# Fitting a minibinder to bacterial gluconokinase

A lysine at the end of a glycine-rich loop is the landmark of this site on bacterial gluconokinase, the enzyme that phosphorylates gluconate. We follow an 86-residue minibinder through steps that each alter the best design so far, called the reference. All structures and binding outcomes here are computational estimates, and none has been measured.

Target sequence: MIIIIMGVSGCGKTTLGEKTAEGLGVEYFEADSFHPEANIQKMSSGIPLNDDDRWPWLHLIRDKVGEYQSKDKSAVFSCSALKESYRQFLGQGLSEPIEWVYLQGHFEVIEKRMSNRKGHYFKVDMLRSQFADLEEPEYGLTLNIEDPLEEKIQILLDTFKDKI

Starting binder: NLRERIREALEFMSIDAQDAIDETPEEFLEAMEFGYELYEQGKSEEEVGEELARRYPSLYNRFRRNMPFFLRFFLARNGKSHLLNQ

Here is the predicted structure of the unmutated complex.
Amino acid sequence: MIIIIMGVSGCGKTTLGEKTAEGLGVEYFEADSFHPEANIQKMSSGIPLNDDDRWPWLHLIRDKVGEYQSKDKSAVFSCSALKESYRQFLGQGLSEPIEWVYLQGHFEVIEKRMSNRKGHYFKVDMLRSQFADLEEPEYGLTLNIEDPLEEKIQILLDTFKDKI
Amino acid sequence: NLRERIREALEFMSIDAQDAIDETPEEFLEAMEFGYELYEQGKSEEEVGEELARRYPSLYNRFRRNMPFFLRFFLARNGKSHLLNQ
């Protein structure tokens, strides 16, 4: 079973994903860790990625998803996966569908959470761009970012523990 | 100075990853210093990953690919990507 936690930057995907994977006894994958070297070079130089940069990255994630499913293994991924086309691509060719989890929140809530970090104004512009890209899924499980972390973890454990 | 450069590079990771790292910030920095120094000693990426898992098992179990990913990012940012091909 493959669970993917999606949402905009700053929604809490990594912490929720890690703690959910721990509670389920499965592996956790951060999607950013799949970037090919060309993307790492652009990112380390401060150059924004475009869609052409994202497709090789999404392909590497889909390869890992397919590997785990073919071995009857479960995992939790965190991935922004903001566009429907990205989500359809990640699920392509799978024998079982991806279990999508959407961390939903208002821009203002996430902006406030960022207020104490260096480069706040730059990060807010990036957040606006992500909300502009976001195509909210009409499927899967939706959780609110303002709910306590422990409650969100428990919902995911209760939903998935008997299916792994 | 190395620790300061690593700390600065962490600010370029995703906000979600930074929030997770902030739960154990000094141990994460120490582990990244250790991994970097192994690269400087001529270790391969596989060897660095094995040593991180051995020396920092709790961090490695939690962060998995993010630890080697950060090191690749840090090496690139400092013009040292050639150390990945050892």

## Helix 5 and its neighbours

What does F73L do? The binder's Phe73, on helix 5, rests against the target's Ile40, Met43 and Ser44.

Result: Computed binding drops sharply, and no reliable pose emerges, leaving no contacts to explain why.

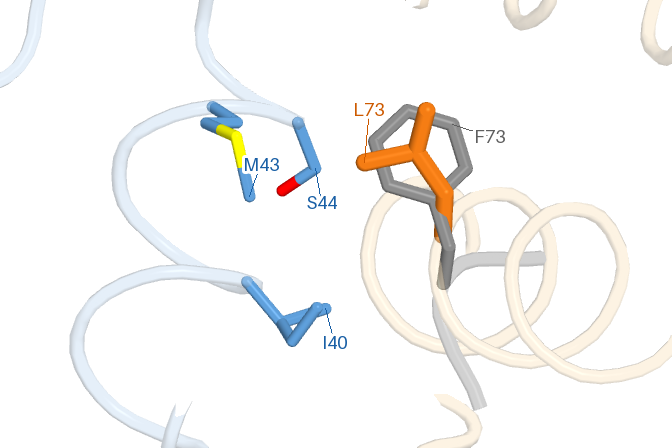
F73L beside the target's Ile40, Met43 and Ser44, with the old side chain gray, the new one orange and target residues blue. Here and below, any dashes link polar atoms that lie close in one sampled model; the description keeps to bonds found in a majority of the models.

What about F69L with A76D, on the same helix? Phe69 lies against the target's Asp32, Ser33 and Ile40, while Ala76 grazes Ile40, Gln41 and Ser44.

Result: Predicted affinity decreases. The binder docks differently, with Leu69 on the target's Glu37 and Ile40 and Asp76 making no lasting contact. The lost ring or the added charge could be responsible.

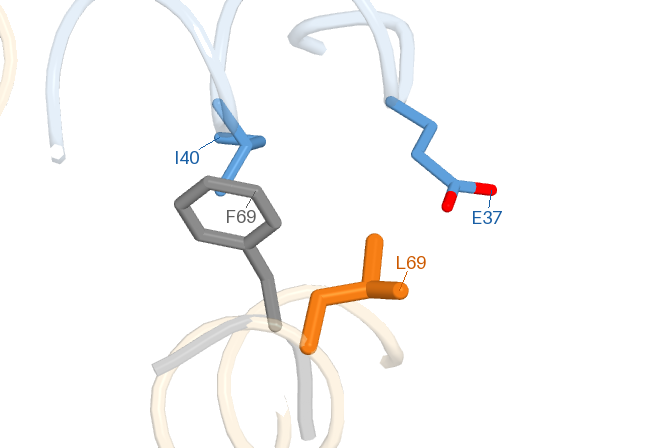
F69L near the target's Glu37 and Ile40, with the old binder laid onto the new pose.

How do A17I and N66Q fare together? Ala17, on helix 2, just brushes the target's Thr14, and Asn66, on helix 5, packs against its Glu30.

Result: The pair is predicted to stabilize the complex and enters the reference. Ile17 reaches the target's Glu30 and Asp32, while Gln66 keeps Glu30 and hydrogen-bonds to Glu18. Both longer side chains plausibly bridge gaps, though their contributions cannot be separated.

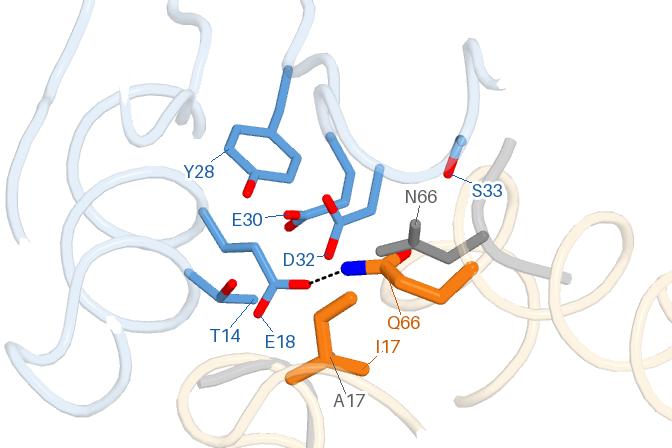
A17I and N66Q among the target's Thr14, Glu18, Glu30 and Asp32.

## The glycine-rich loop and its surroundings

What happens with D16N? Asp16, on binder helix 2, hydrogen-bonds to the target backbone from Gly10 through Lys13 and forms a salt bridge with Lys13.

Result: Predicted affinity falls steeply, and the model finds no dependable pose. Such loops normally cradle phosphate, so a neutral amide is probably a poor substitute for a negative carboxylate.

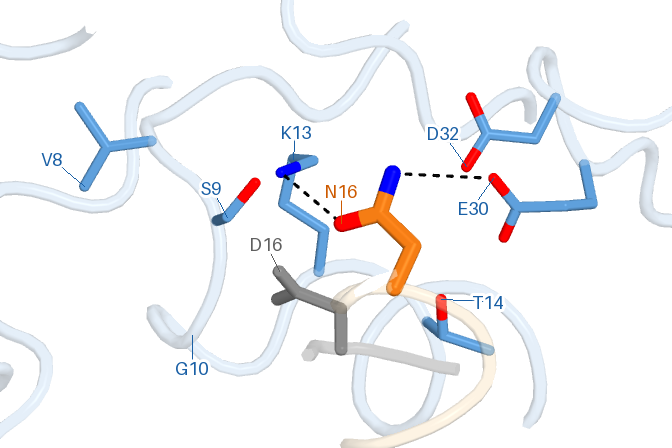
D16N beside the target's Gly10, Lys13 and Thr14.

How does E11M combined with F73L compare? Glu11, on helix 1, touches the target's Lys118 and pairs with Lys123. Phe73 now sits on Met43 and Ser44.

Result: Computed binding is essentially unchanged, so the reference stays. Met11 loses the salt bridge, and Leu73 meets the target's Ile40 and Ser44. The changes may offset each other, or both may matter little here.

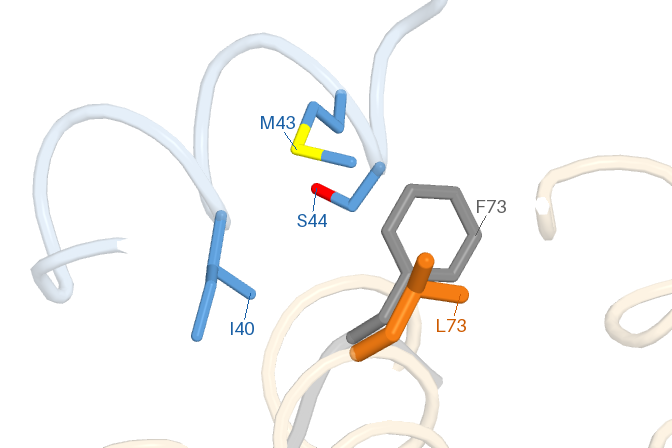
F73L with the target's Ile40, Met43 and Ser44.

What do F12L and R54K bring? Neither Phe12, on helix 1, nor Arg54, on helix 4, touches the target consistently.

Result: Computed binding goes up, and both changes are carried forward. Leu12 settles against the target's Ser44, while Lys54 makes no steady contact. Leucine may fit better than the ring, but this step does not isolate it.

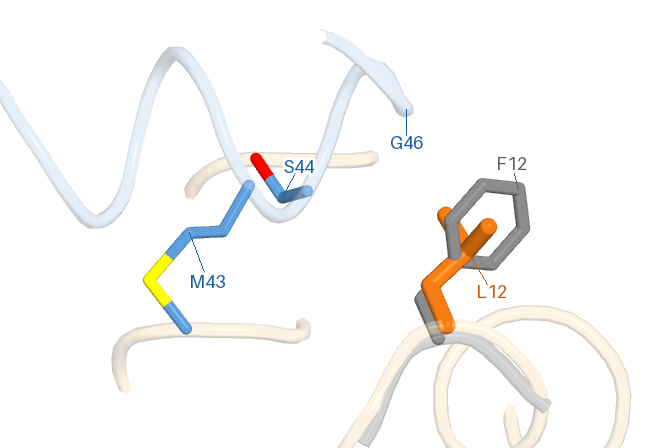
F12L near the target's Met43, Ser44 and Gly46.

What follows from I15L and I17L on helix 2? Ile15 packs against the target's Gly10, Met114 and Lys123, and Ile17 against Glu30 and Asp32.

Result: These changes are predicted to destabilize the complex severely. Leu15 still finds partners, including the target's Met114 and Met126, but Leu17 only skims Thr14, and the binder's Asp16 loses part of its hold on the loop. Side-chain branching seems to matter at one or both positions.

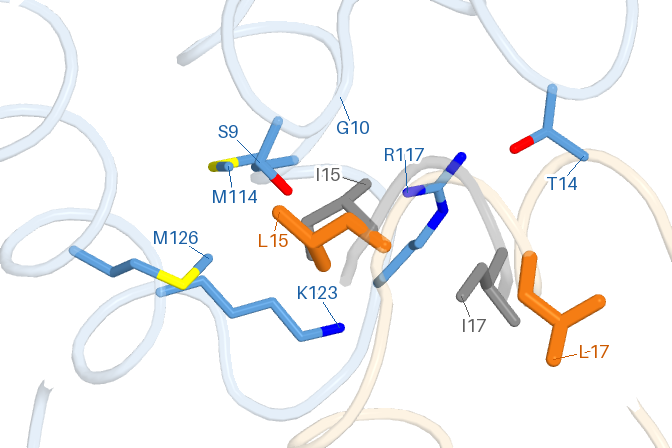
I15L and I17L with the target's Gly10, Thr14, Met114 and Met126.

And I15E alone? It puts a charge where isoleucine meets the target's Gly10, Met114 and Lys123.

Result: Predicted affinity decreases. Glu15 forms salt bridges with the target's Arg117 and Lys123, but these may not repay the cost of stripping water from a carboxylate beside Met114.

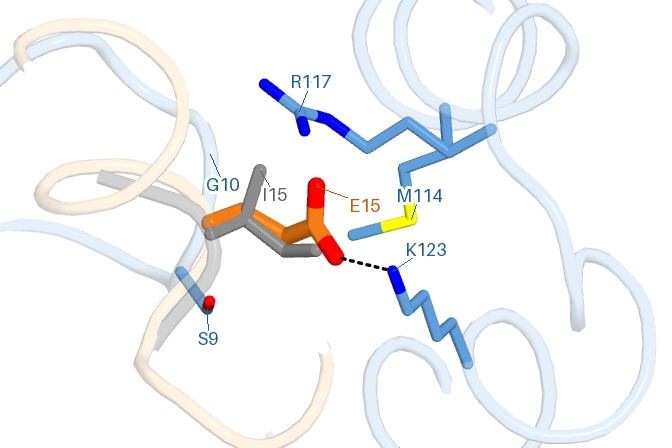
I15E among the target's Met114, Arg117 and Lys123.

## Polar contacts around the rim

What is the effect of R77Q? Arg77, on binder helix 5, hydrogen-bonds to the backbone of the target's Ser44.

Result: Computed binding goes down a long way. Gln77 hardly reaches Ser44, suggesting that arginine's length and charged tip suit this stretch of backbone.

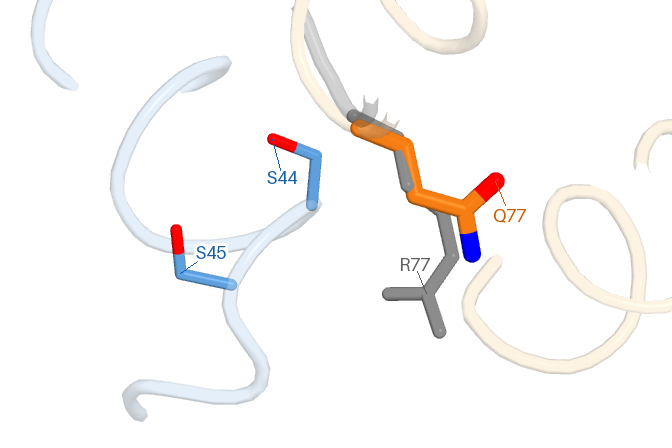
R77Q beside the target's Ser44 and Ser45.

Where do R65Y and S81G lead? Arg65, on helix 5, pairs with the target's Glu27 and lies against Phe29. Ser81, on helix 6, hydrogen-bonds to Glu37 and Gln41.

Result: There is a large decrease in predicted affinity. Tyr65 keeps both partners but replaces the salt bridge with a hydrogen bond, and Gly81 loses its contacts. Either loss could account for the drop.

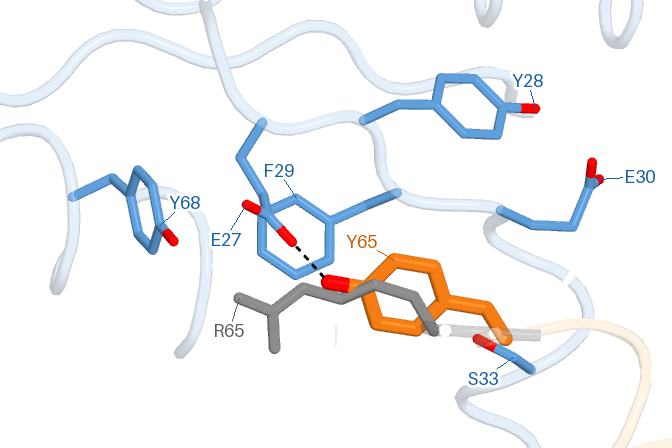
R65Y next to the target's Glu27 and Phe29.

How about L12I with E23D? Leu12 rests on the target's Ser44, and Glu23, on helix 2, lightly touches Thr15 and Lys19.

Result: The pair is predicted to destabilize the complex. Ile12 contacts the target's Tyr121 instead, Asp23 has no steady partner, and the binder's Ile15 and Asp16 stop packing on Gly10. That shift at the loop may be the cost.

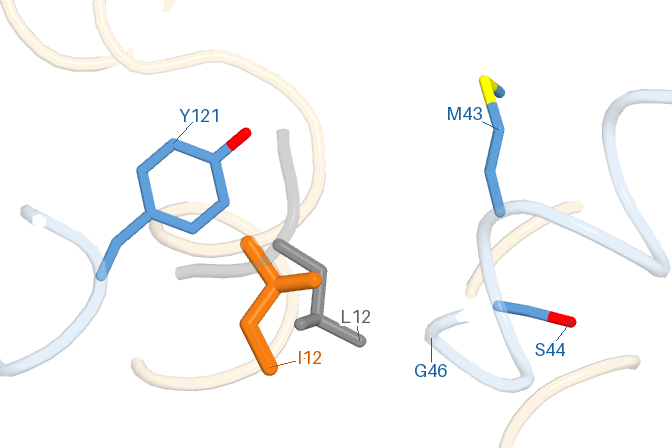
L12I with the target's Ser44 and Tyr121.

What do Q66A and R77K do? Gln66 engages the target's Glu18 and Glu30, and Arg77 bonds to the Ser44 backbone.

Result: Computed binding goes down. Ala66 loses both partners, and Lys77 only grazes Ser44. Positive charge alone apparently does not preserve arginine's hydrogen bond, although the outcome reflects both changes.

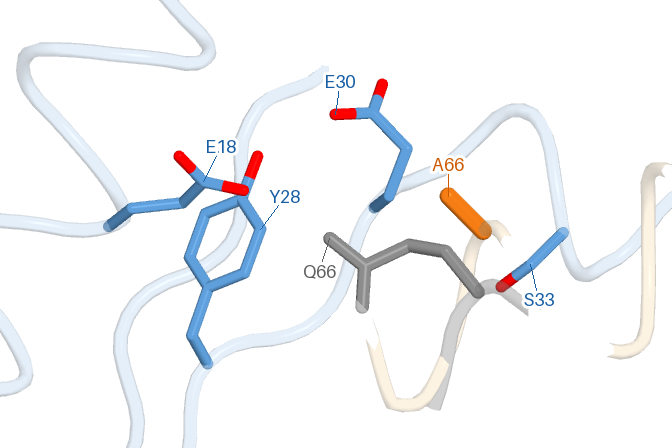
Q66A near the target's Glu18 and Glu30.

## Along helix 5 and away from the interface

What does F73L do by itself in the current reference? Phe73 again covers the target's Ile40, Met43 and Ser44.

Result: Predicted affinity increases, and Leu73 joins the reference. It touches the same residues, so its contacts do not explain the gain. This change failed badly in the starting design, so its effect appears to depend on the changes accumulated since.

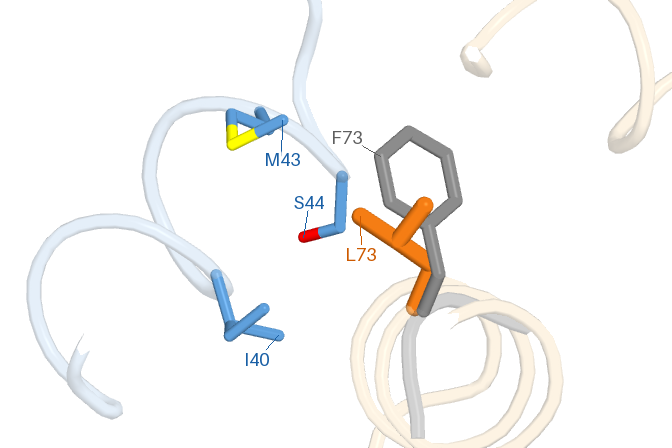
F73L against the target's Ile40, Met43 and Ser44.

What comes of Q66M? Gln66 hydrogen-bonds to the target's Glu18 and packs against Glu30.

Result: Computed binding holds about level, and glutamine stays. Met66 keeps the packing without the hydrogen bond, hinting that reach matters more than polarity here.

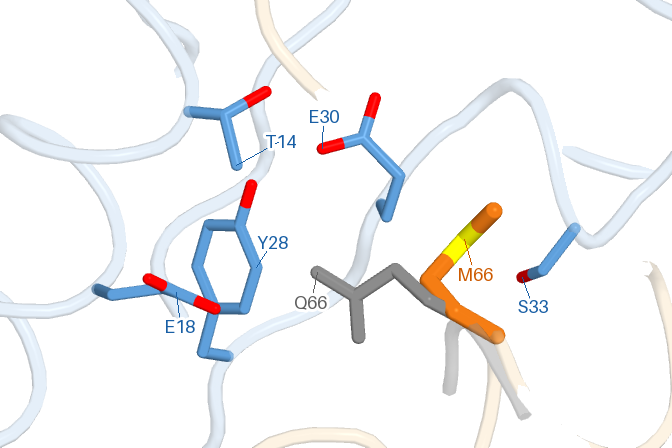
Q66M beside the target's Glu18 and Glu30.

How do E37R and N61R compare? The binder's Glu37, on helix 3, and Asn61, on helix 5, have no regular target contact.

Result: Predicted affinity is much the same, and the reference stands. Neither arginine finds a steady partner, which probably explains the lack of effect.

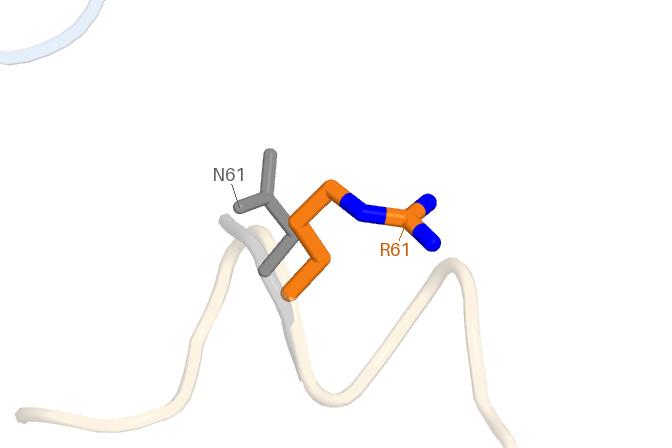
N61R, with no target residue close enough to draw.

## What the target wants

The best design carries F12L, A17I, R54K, N66Q and F73L. Its computed binding is far above that of the start, and its interface is modelled with confidence.

Final binder: NLRERIREALELMSIDIQDAIDETPEEFLEAMEFGYELYEQGKSEEEVGEELAKRYPSLYNRFRRQMPFFLRLFLARNGKSHLLNQ

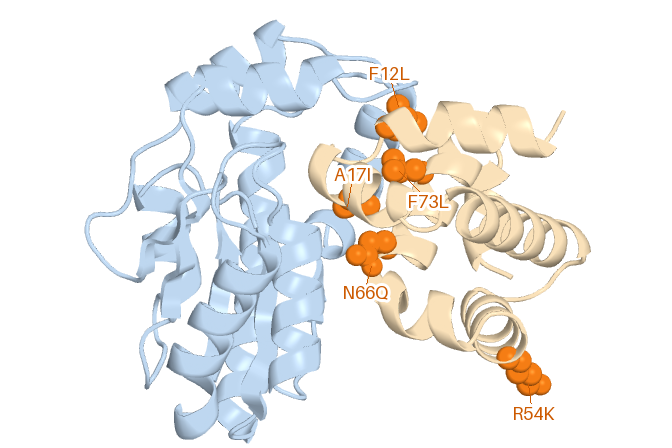
The final complex, with the target pale blue, the binder pale orange and side chains that differ from the start as orange spheres.

The predictions most clearly favor aspartate at binder position 16, in the target's Gly10 to Lys13 loop, and arginine at 77, reaching the Ser44 backbone. They prefer isoleucine at 15, against Met114, and leucine at 73, on Ile40, Met43 and Ser44, though Leu73 helps only in the improved background.

Paired changes give softer support to the binder's Leu12, Ile17, Arg65, Phe69 and Ser81. Position 66 appears to want a side chain long enough to lie against the target's Glu30, with glutamine and methionine about equal.

The predictions argue against neutralizing Asp16, shortening Arg77 or putting a negative charge at 15. They also discourage treating leucine and isoleucine as interchangeable near the loop, and show no benefit from arginines that never reach the target.